# Interface changes in a minibinder against a PRC-barrel protein

A phenylalanine on a β-strand lay within the site studied here, on a PRC-barrel domain containing protein from an Actinomycetes bacterium. The site also held aliphatic side chains, accessible backbone groups and several charged residues.

Target sequence: MADEDRPIAWPALKEGTPVHDSTGAEIGKVGRVVADKEKDIFSGITVTSGILSTERFAPADFVGRITETSVELSLEAAEAERLEPY

Starting minibinder, 68 residues: NYDIEKMSAEELKELYKELAKKLPPDSEEARILRNNLRIAEQNYGEEEFIKSLRKKIKYLLEILAKLQ

Predicted complex (target, then binder):
């Protein structure tokens, strides 16, 4: 198993990490990690896409596997496109 | 009372779930805590998971104490 695909704790998640939908398609990149590190509470991430620079909020409800190179969402791209602006 | 420092990962997980049931089921806090358990279980290594559960149990106990 390749070590770069190991799951990581959300505090190690970095801005710019690719975000993938439930089929594995890249839909954007992590803009911000919305969390309270002191309480160890993760609320979600924002997703930026394309040339538009519009951030959308993906609540933790939809966040699955997190690695150094990917955040996987449990939404398909069409559903992710309907997430609320941040 | 709970001796969370001696509990196994499975015992901590079950305790967390039982305490979280005491919150209103449709509350924001209950939803956040359930999601955080799932995400930690999926992504953390064992040591990090145990430490995370202890922190969340302490936080959850503080919340529940204020409801009483």
């Amino acid at each position: 198993m390749a070590d770069e695909d190991r799951p990581i704790a959300w505090p190690a998640l970095k801005e710019g990490t690719p975000v993938h939908d439930s089929t594995g398609a890249e839909i954007g990149k992590v803009g911000r990690v919305v969390a309270d590190k002191e309480k160890d509470i993760f609320s979600g991430i924002t997703v930026t896409s394309g040339i538009l620079s519009t951030e959308r909020f993906a609540p933790a409800d939809f966040v699955g596997r997190i690695t150094e190179t990917s955040v996987e969402l449990s939404l398909e791209a069409a559903e992710a496109e309907r997430l609320e602006p941040y | 009372n709970y001796d969370i420092e001696k509990m196994s990962a499975e015992e901590l997980k079950e305790l967390y779930k039982e305490l979280a049931k005491k919150l209103p089921p449709d509350s924001e806090e209950a939803r956040i805590l359930r999601n955080n358990l799932r995400i930690a279980e999926q992504n953390y290594g064992e040591e990090e998971f145990i430490k995370s559960l202890r922190k969340k149990i302490k936080y959850l106990l503080e919340i529940l104490a204020k409801l009483q």

Binding was never measured, and all structures and outcomes described here were computed predictions.

In the starting model, the binder's second helix lay against target F42 and the target segment from A60 to I66. Binder Y44, in the following loop, reached target A9, W10 and D40, while the third helix met target K39, D40 and I41. Each variant was made from the best design at that point, called the working design, and compared with it.

## Q42->I/Y44->M/L61->E

As for Q42->I/Y44->M/L61->E, the binder ended up with better predicted binding, and this variant became the working design. On the second helix, Q42 had rested against target G64, and isoleucine extended that contact to target R65. In the loop, M44 stayed against target A9 but gave up the tyrosine's packing on target W10 and its hydrogen bonds to target W10 and D40. Binder position 61 had no stable contact in either form. Nonpolar packing may have suited this end of the site, although the changes were not separated.

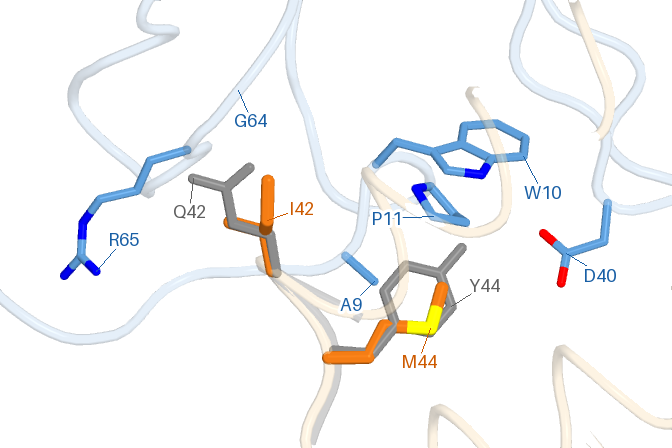
Y44->M and Q42->I, with old side chains in gray, new ones in orange, and target A9, W10, D40, G64 and R65 in blue. Each close-up shows one of several predicted models, with close polar atoms joined by dashes; the discussion ignores those that don't recur across predictions.

## L33->R/N36->I/K55->D

The binder bearing L33->R/N36->I/K55->D was predicted to underperform the working design and was discarded. Binder N36 had packed against target I41 and F42 and hydrogen-bonded to the latter's backbone, while K55 lay against target D40. The variant docked differently: I36 met target F57 and Y86, D55 met target P85, and position 33 grazed target E84 instead of I41. Losing the backbone bond and bringing an acid near target D40 could each have disfavored the original arrangement.

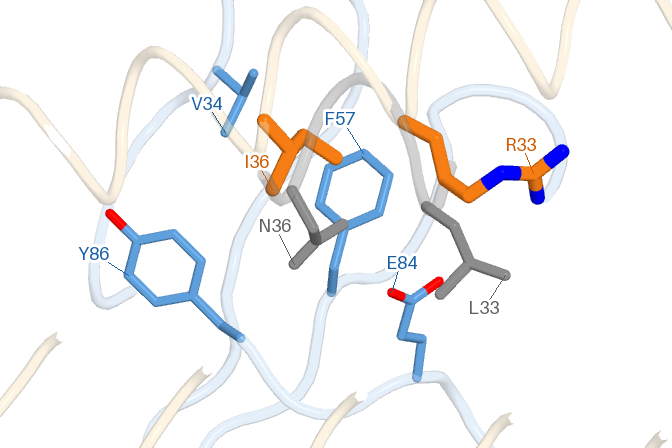
N36->I and L33->R near target V34, F57, E84 and Y86, with the old binder superposed on the new pose.

## K56->I

Introducing K56->I gave an improvement in predicted binding, and the change was kept. This third-helix lysine had formed a salt bridge with target D40 and a hydrogen bond to its backbone, whereas isoleucine only brushed target I41. Binder S52 also lost its hydrogen bond to target D40, but new salt bridges joined binder K55 to target D40 and binder E62 to target K39. The benefit may have come from this rearrangement more than from the isoleucine's own contact.

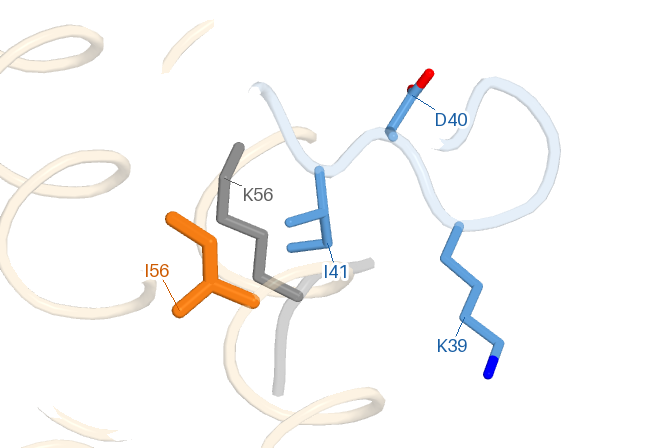
K56->I beside target K39, D40 and I41.

## N35->G

Carrying N35->G, the binder formed a modelled interaction weaker than that of the working design, so the change was dropped. The asparagine, on the second helix, had packed against target A60 and D61 and hydrogen-bonded to the latter. Glycine scarcely reached either, and the salt bridge from binder R31 to target D61 disappeared. Having no side chain, glycine probably cost both packing and helix stability.

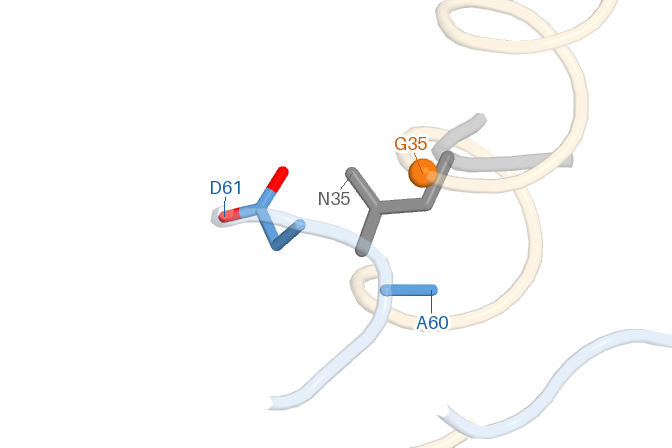
N35->G beside target A60 and D61.

## K13->A/K21->G/I56->L

In the K13->A/K21->G/I56->L variant, predicted recognition of the target was about the same, and the working design stayed as it was. Binder positions 13 and 21, on the first helix, had no lasting target contact. L56 sat more fully against target I41 than isoleucine had, and binder S52 regained its bond to target D40, but the salt bridges from binder K55 and E62 were lost. These effects may have cancelled out.

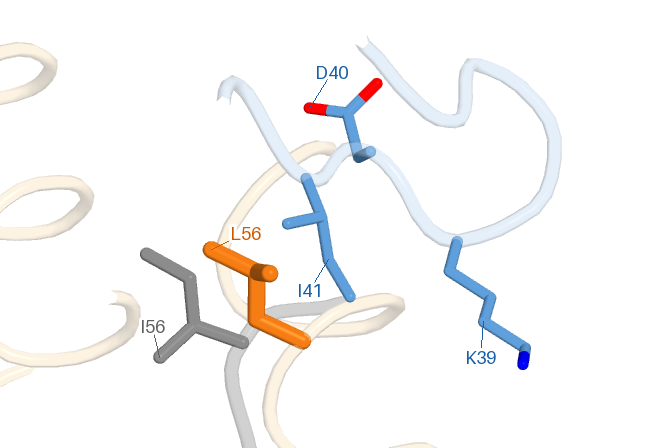
I56->L beside target K39, D40 and I41.

## R38->I/N43->T/E62->Y

As for R38->I/N43->T/E62->Y, the binder ended up binding far worse in the prediction, and the changes were rejected. Binder R38 had hydrogen-bonded to the backbone of target A60, D61 and V63, and N43 to that of target G64 and I66, while E62 paired with target K39. The variant could not be placed reliably, so its contacts were unknown. Lost backbone bonding was a plausible cause, since isoleucine has no side-chain donor and threonine has less reach than asparagine.

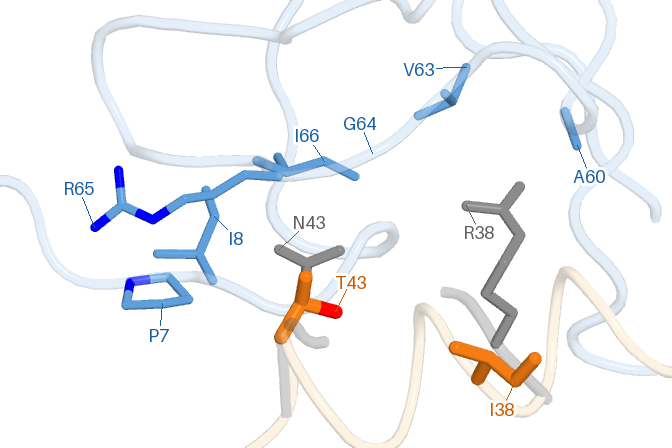
N43->T and R38->I near target A60, V63, G64 and I66, with the variant superposed on the earlier pose.

## N43->A

The binder bearing N43->A underperformed the working design by a large computed margin and was set aside. At the end of the second helix, the asparagine had bonded to the backbone of target G64 and I66 and packed against target R65 and I66. Alanine instead touched target P7 and formed a backbone-to-backbone hydrogen bond with target I8. An amide can both donate and accept hydrogen bonds, which probably made asparagine a close match for the exposed strand.

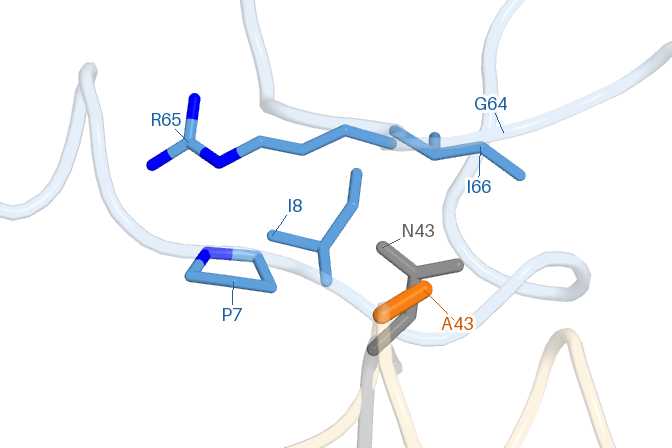
N43->A with target P7, I8, G64, R65 and I66.

## I39->K/E48->D/K55->L

Introducing I39->K/E48->D/K55->L brought a steep decline in predicted binding, and none of the changes was kept. Binder I39 had occupied a nonpolar patch formed by target F42, A60 and V63, K55 had paired with target D40, and E48 had only skimmed target A9. No dependable placement emerged for the variant. Burying a lysine in that patch would likely be costly, although removal of the salt bridge could also have contributed.

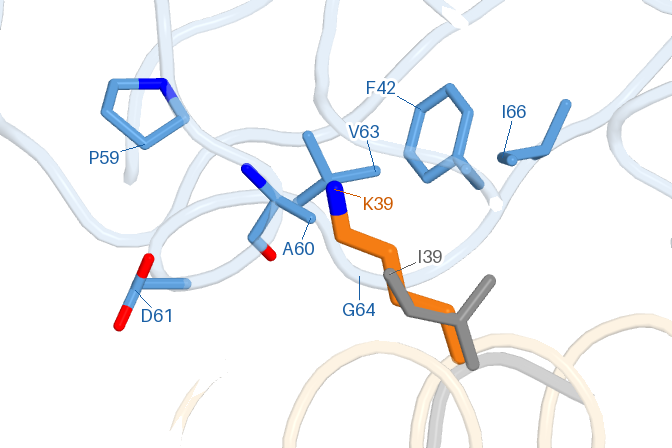
I39->K near target F42, A60 and V63, with the variant overlaid on the earlier pose.

## N1->Q/N36->Q/I42->Q

Carrying N1->Q/N36->Q/I42->Q, the binder formed a far weaker predicted interaction, and the working design was retained. Q36 kept the bond to the target F42 backbone and added one to that of target D40, but packed only against target I41. Binder Q42 lacked the isoleucine's contact with target R65, and binder R38 lost its bond to the target D61 backbone. The binder's first residue had no stable contact before or after. The added hydrogen bond apparently could not offset a poorer fit along the second helix.

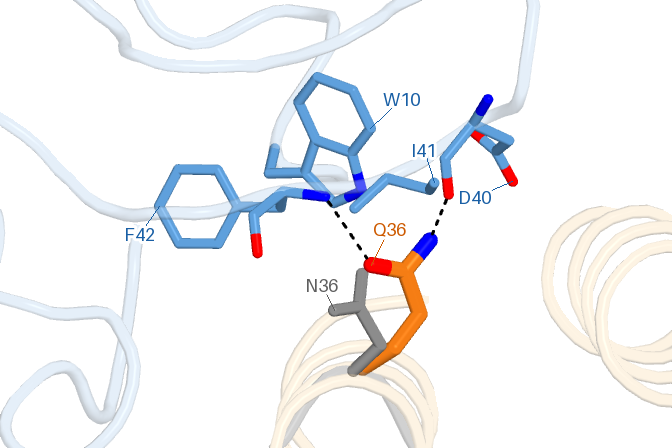
N36->Q with target W10, D40, I41 and F42.

## N1->S/N35->A/K66->A

In the N1->S/N35->A/K66->A variant, predicted recognition of the target was better, and all three changes entered the working design. Binder A35 still packed against target A60 but lost the asparagine's contacts with target D61, against which binder R31 also stopped packing. Binder positions 1 and 66 made no persistent target contact. Unlike glycine, alanine favors a helix and offers a methyl group for packing, which may have helped, but the gain could not be assigned to it alone.

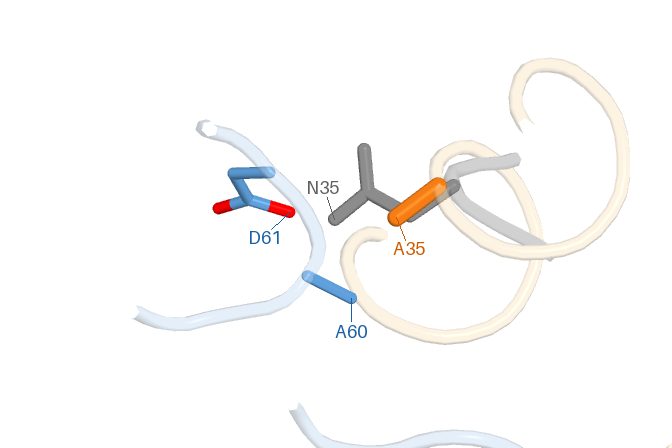
N35->A beside target A60 and D61.

## I39->A/N43->V/E48->Y

As for I39->A/N43->V/E48->Y, the binder ended up with far worse computed binding, and the variant was discarded. A39 no longer reached target F42, A60 or V63, and V43 could not reproduce the asparagine's bonds to the target strand. Both V43 and Y48 settled against target A9, with which binder M44 lost contact. The second helix had thus lost nonpolar packing and backbone bonding together, which probably explained the size of the decline.

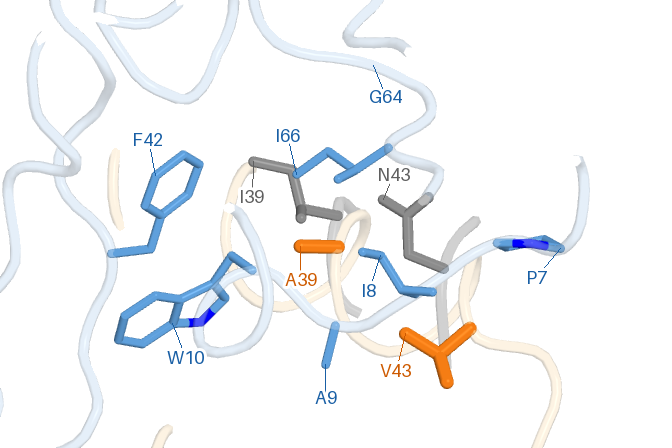
N43->V and I39->A with target A9, F42, G64 and I66.

## I32->S/I42->E/I56->M

The binder bearing I32->S/I42->E/I56->M was predicted to fall far short of the working design and was not kept. E42 left target G64 and R65 for a marginal contact with target P7. Binder I39 lost target V63, and N43 lost target G64 and R65 while gaining a backbone bond to target A9. M56 packed against target D40 and I41, binder S52 again bonded to target D40, and position 32 remained peripheral. The glutamate may have unseated the end of the second helix, though it was not tested alone.

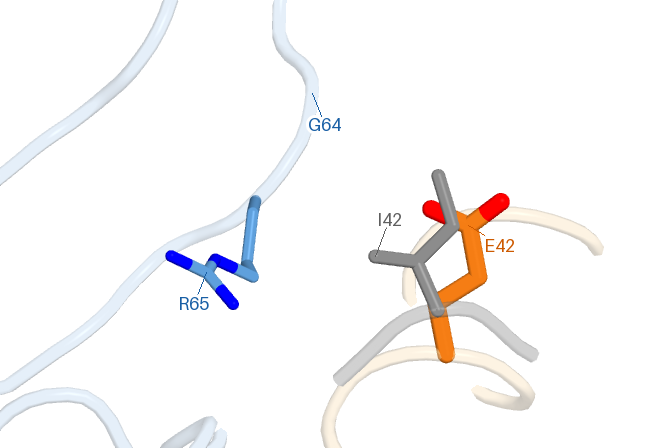
I42->E beside target G64 and R65.

## M44->Y

Introducing M44->Y produced a decline in predicted binding, so methionine stayed. Both loop residues packed against target A9, and the restored tyrosine did not recover its original hydrogen bonds to target W10 and D40. This reversion isolated a preference for methionine in the working design, but the contacts did not explain it.

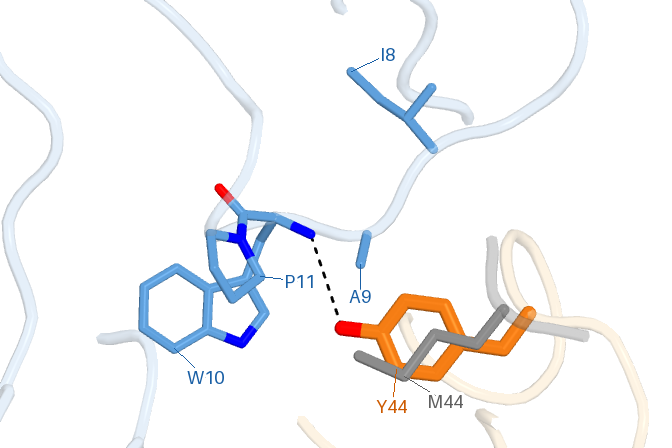
M44->Y with target I8, A9, W10 and P11.

## E41->A

Carrying E41->A, the binder formed a modelled interaction that roughly matched that of the working design, and the change was not adopted. Although binder position 41 lay on the second helix, neither side chain engaged the target consistently, which probably explained the tolerance.

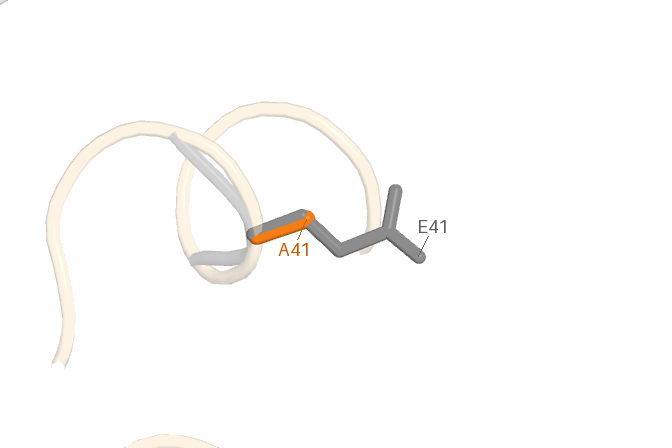
E41->A, with no target residue near enough to be drawn.

## N36->Q

In the N36->Q variant, predicted recognition of the target was far poorer, and asparagine was retained. Both residues packed against target I41 and F42 and bonded to the latter's backbone, so the contacts alone did not account for the loss. Glutamine is longer by a methylene group and may have made the same bond only with strained geometry.

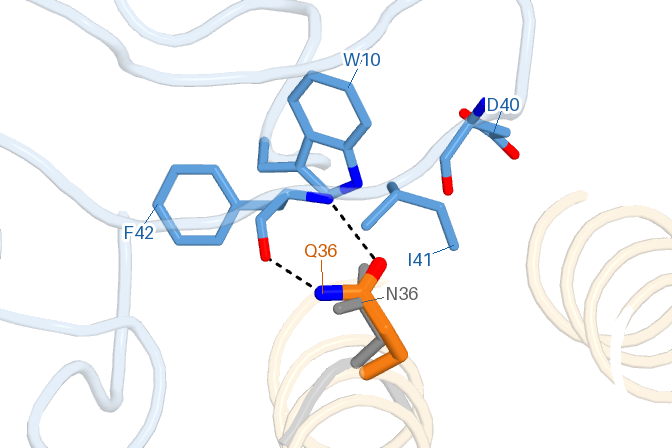
N36->Q beside target W10, D40, I41 and F42.

## I32->L/A35->V/I42->Y

As for I32->L/A35->V/I42->Y, the binder ended up with much worse predicted binding, and the changes were dropped. L32 made firmer contact with target I41, V35 reached target D61 as well as A60, and Y42 lay against target G64 and R65 as isoleucine had. These contacts offered no clear explanation. Added bulk or valine's weaker helix preference may have disturbed the seating of the second helix.

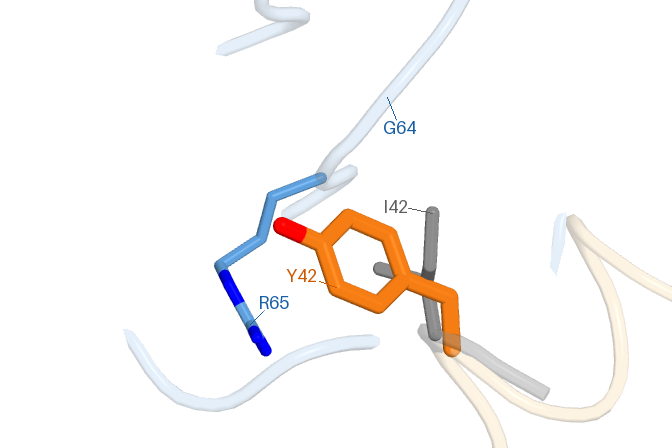
I42->Y beside target G64 and R65.

## N36->F/N43->F/Y59->L

The binder bearing N36->F/N43->F/Y59->L greatly underperformed the working design in the prediction and was rejected. Both asparagines had bonded to the target backbone, and binder Y59 had lain against target K39 and I41. The variant's position on the target was too uncertain to assign contacts. Phenylalanine is bulky and cannot replace an amide's hydrogen bonds, a likely cause that could not be separated from the change at position 59.

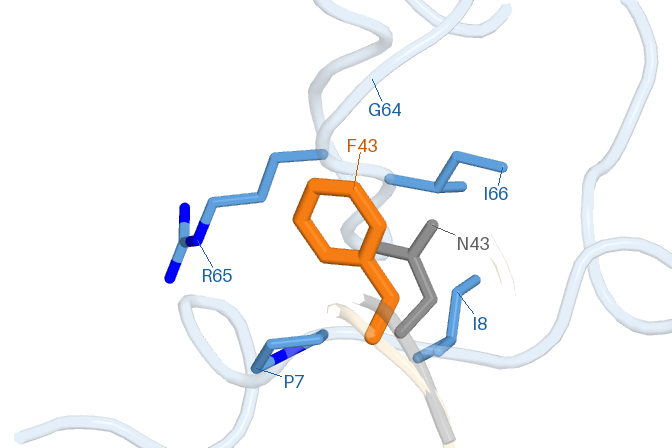
N43->F near target P7, I8, G64, R65 and I66, with the variant overlaid on the earlier pose.

## N1->S/N35->A/Q42->I/Y44->M/K56->I/L61->E/K66->A

The best design overall carried these seven changes. It was predicted to bind far better than the starting minibinder, and its interface was modelled with confidence.

Final sequence: SYDIEKMSAEELKELYKELAKKLPPDSEEARILRANLRIAEINMGEEEFIKSLRKIIKYLEEILAALQ

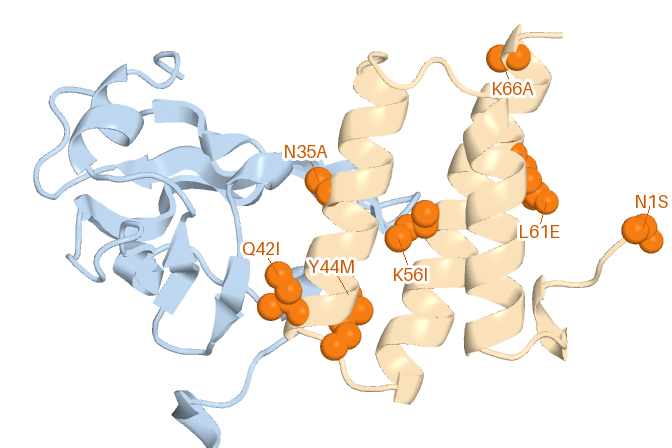
The final complex, with the target in pale blue, the binder in pale orange and side chains that differ from the start as orange spheres.

## What the predictions favored

The predictions favored a helix that combined hydrogen bonds to the target backbone with compact nonpolar packing. The clearest preferences, each supported by a single change, were for asparagine at binder position 36, bonded to target F42, and at position 43, bonded to target G64 and I66. Between them, binder I39 covered target F42, A60 and V63, R38 bonded to the backbone of target A60, D61 and V63, and I42 lay against target G64 and R65. Support for these three came only from combined changes.

Around this core, the favored binder had a small, helix-forming alanine at 35, methionine at 44 and an aliphatic residue at 56, with Y59 against target K39 and I41. Binder R31, K55 and E62 supplied charges complementary to target D61, D40 and K39, respectively.

The predictions disfavored glycine at binder position 35, a longer amide at 36, loss of the amide at 43 and tyrosine at 44. Variants that included lysine or alanine at 39, or glutamine, glutamate or tyrosine at 42, also fared poorly. Additional contacts did not by themselves improve predicted binding, and every gain preserved both backbone-binding asparagines and the isoleucine at 39.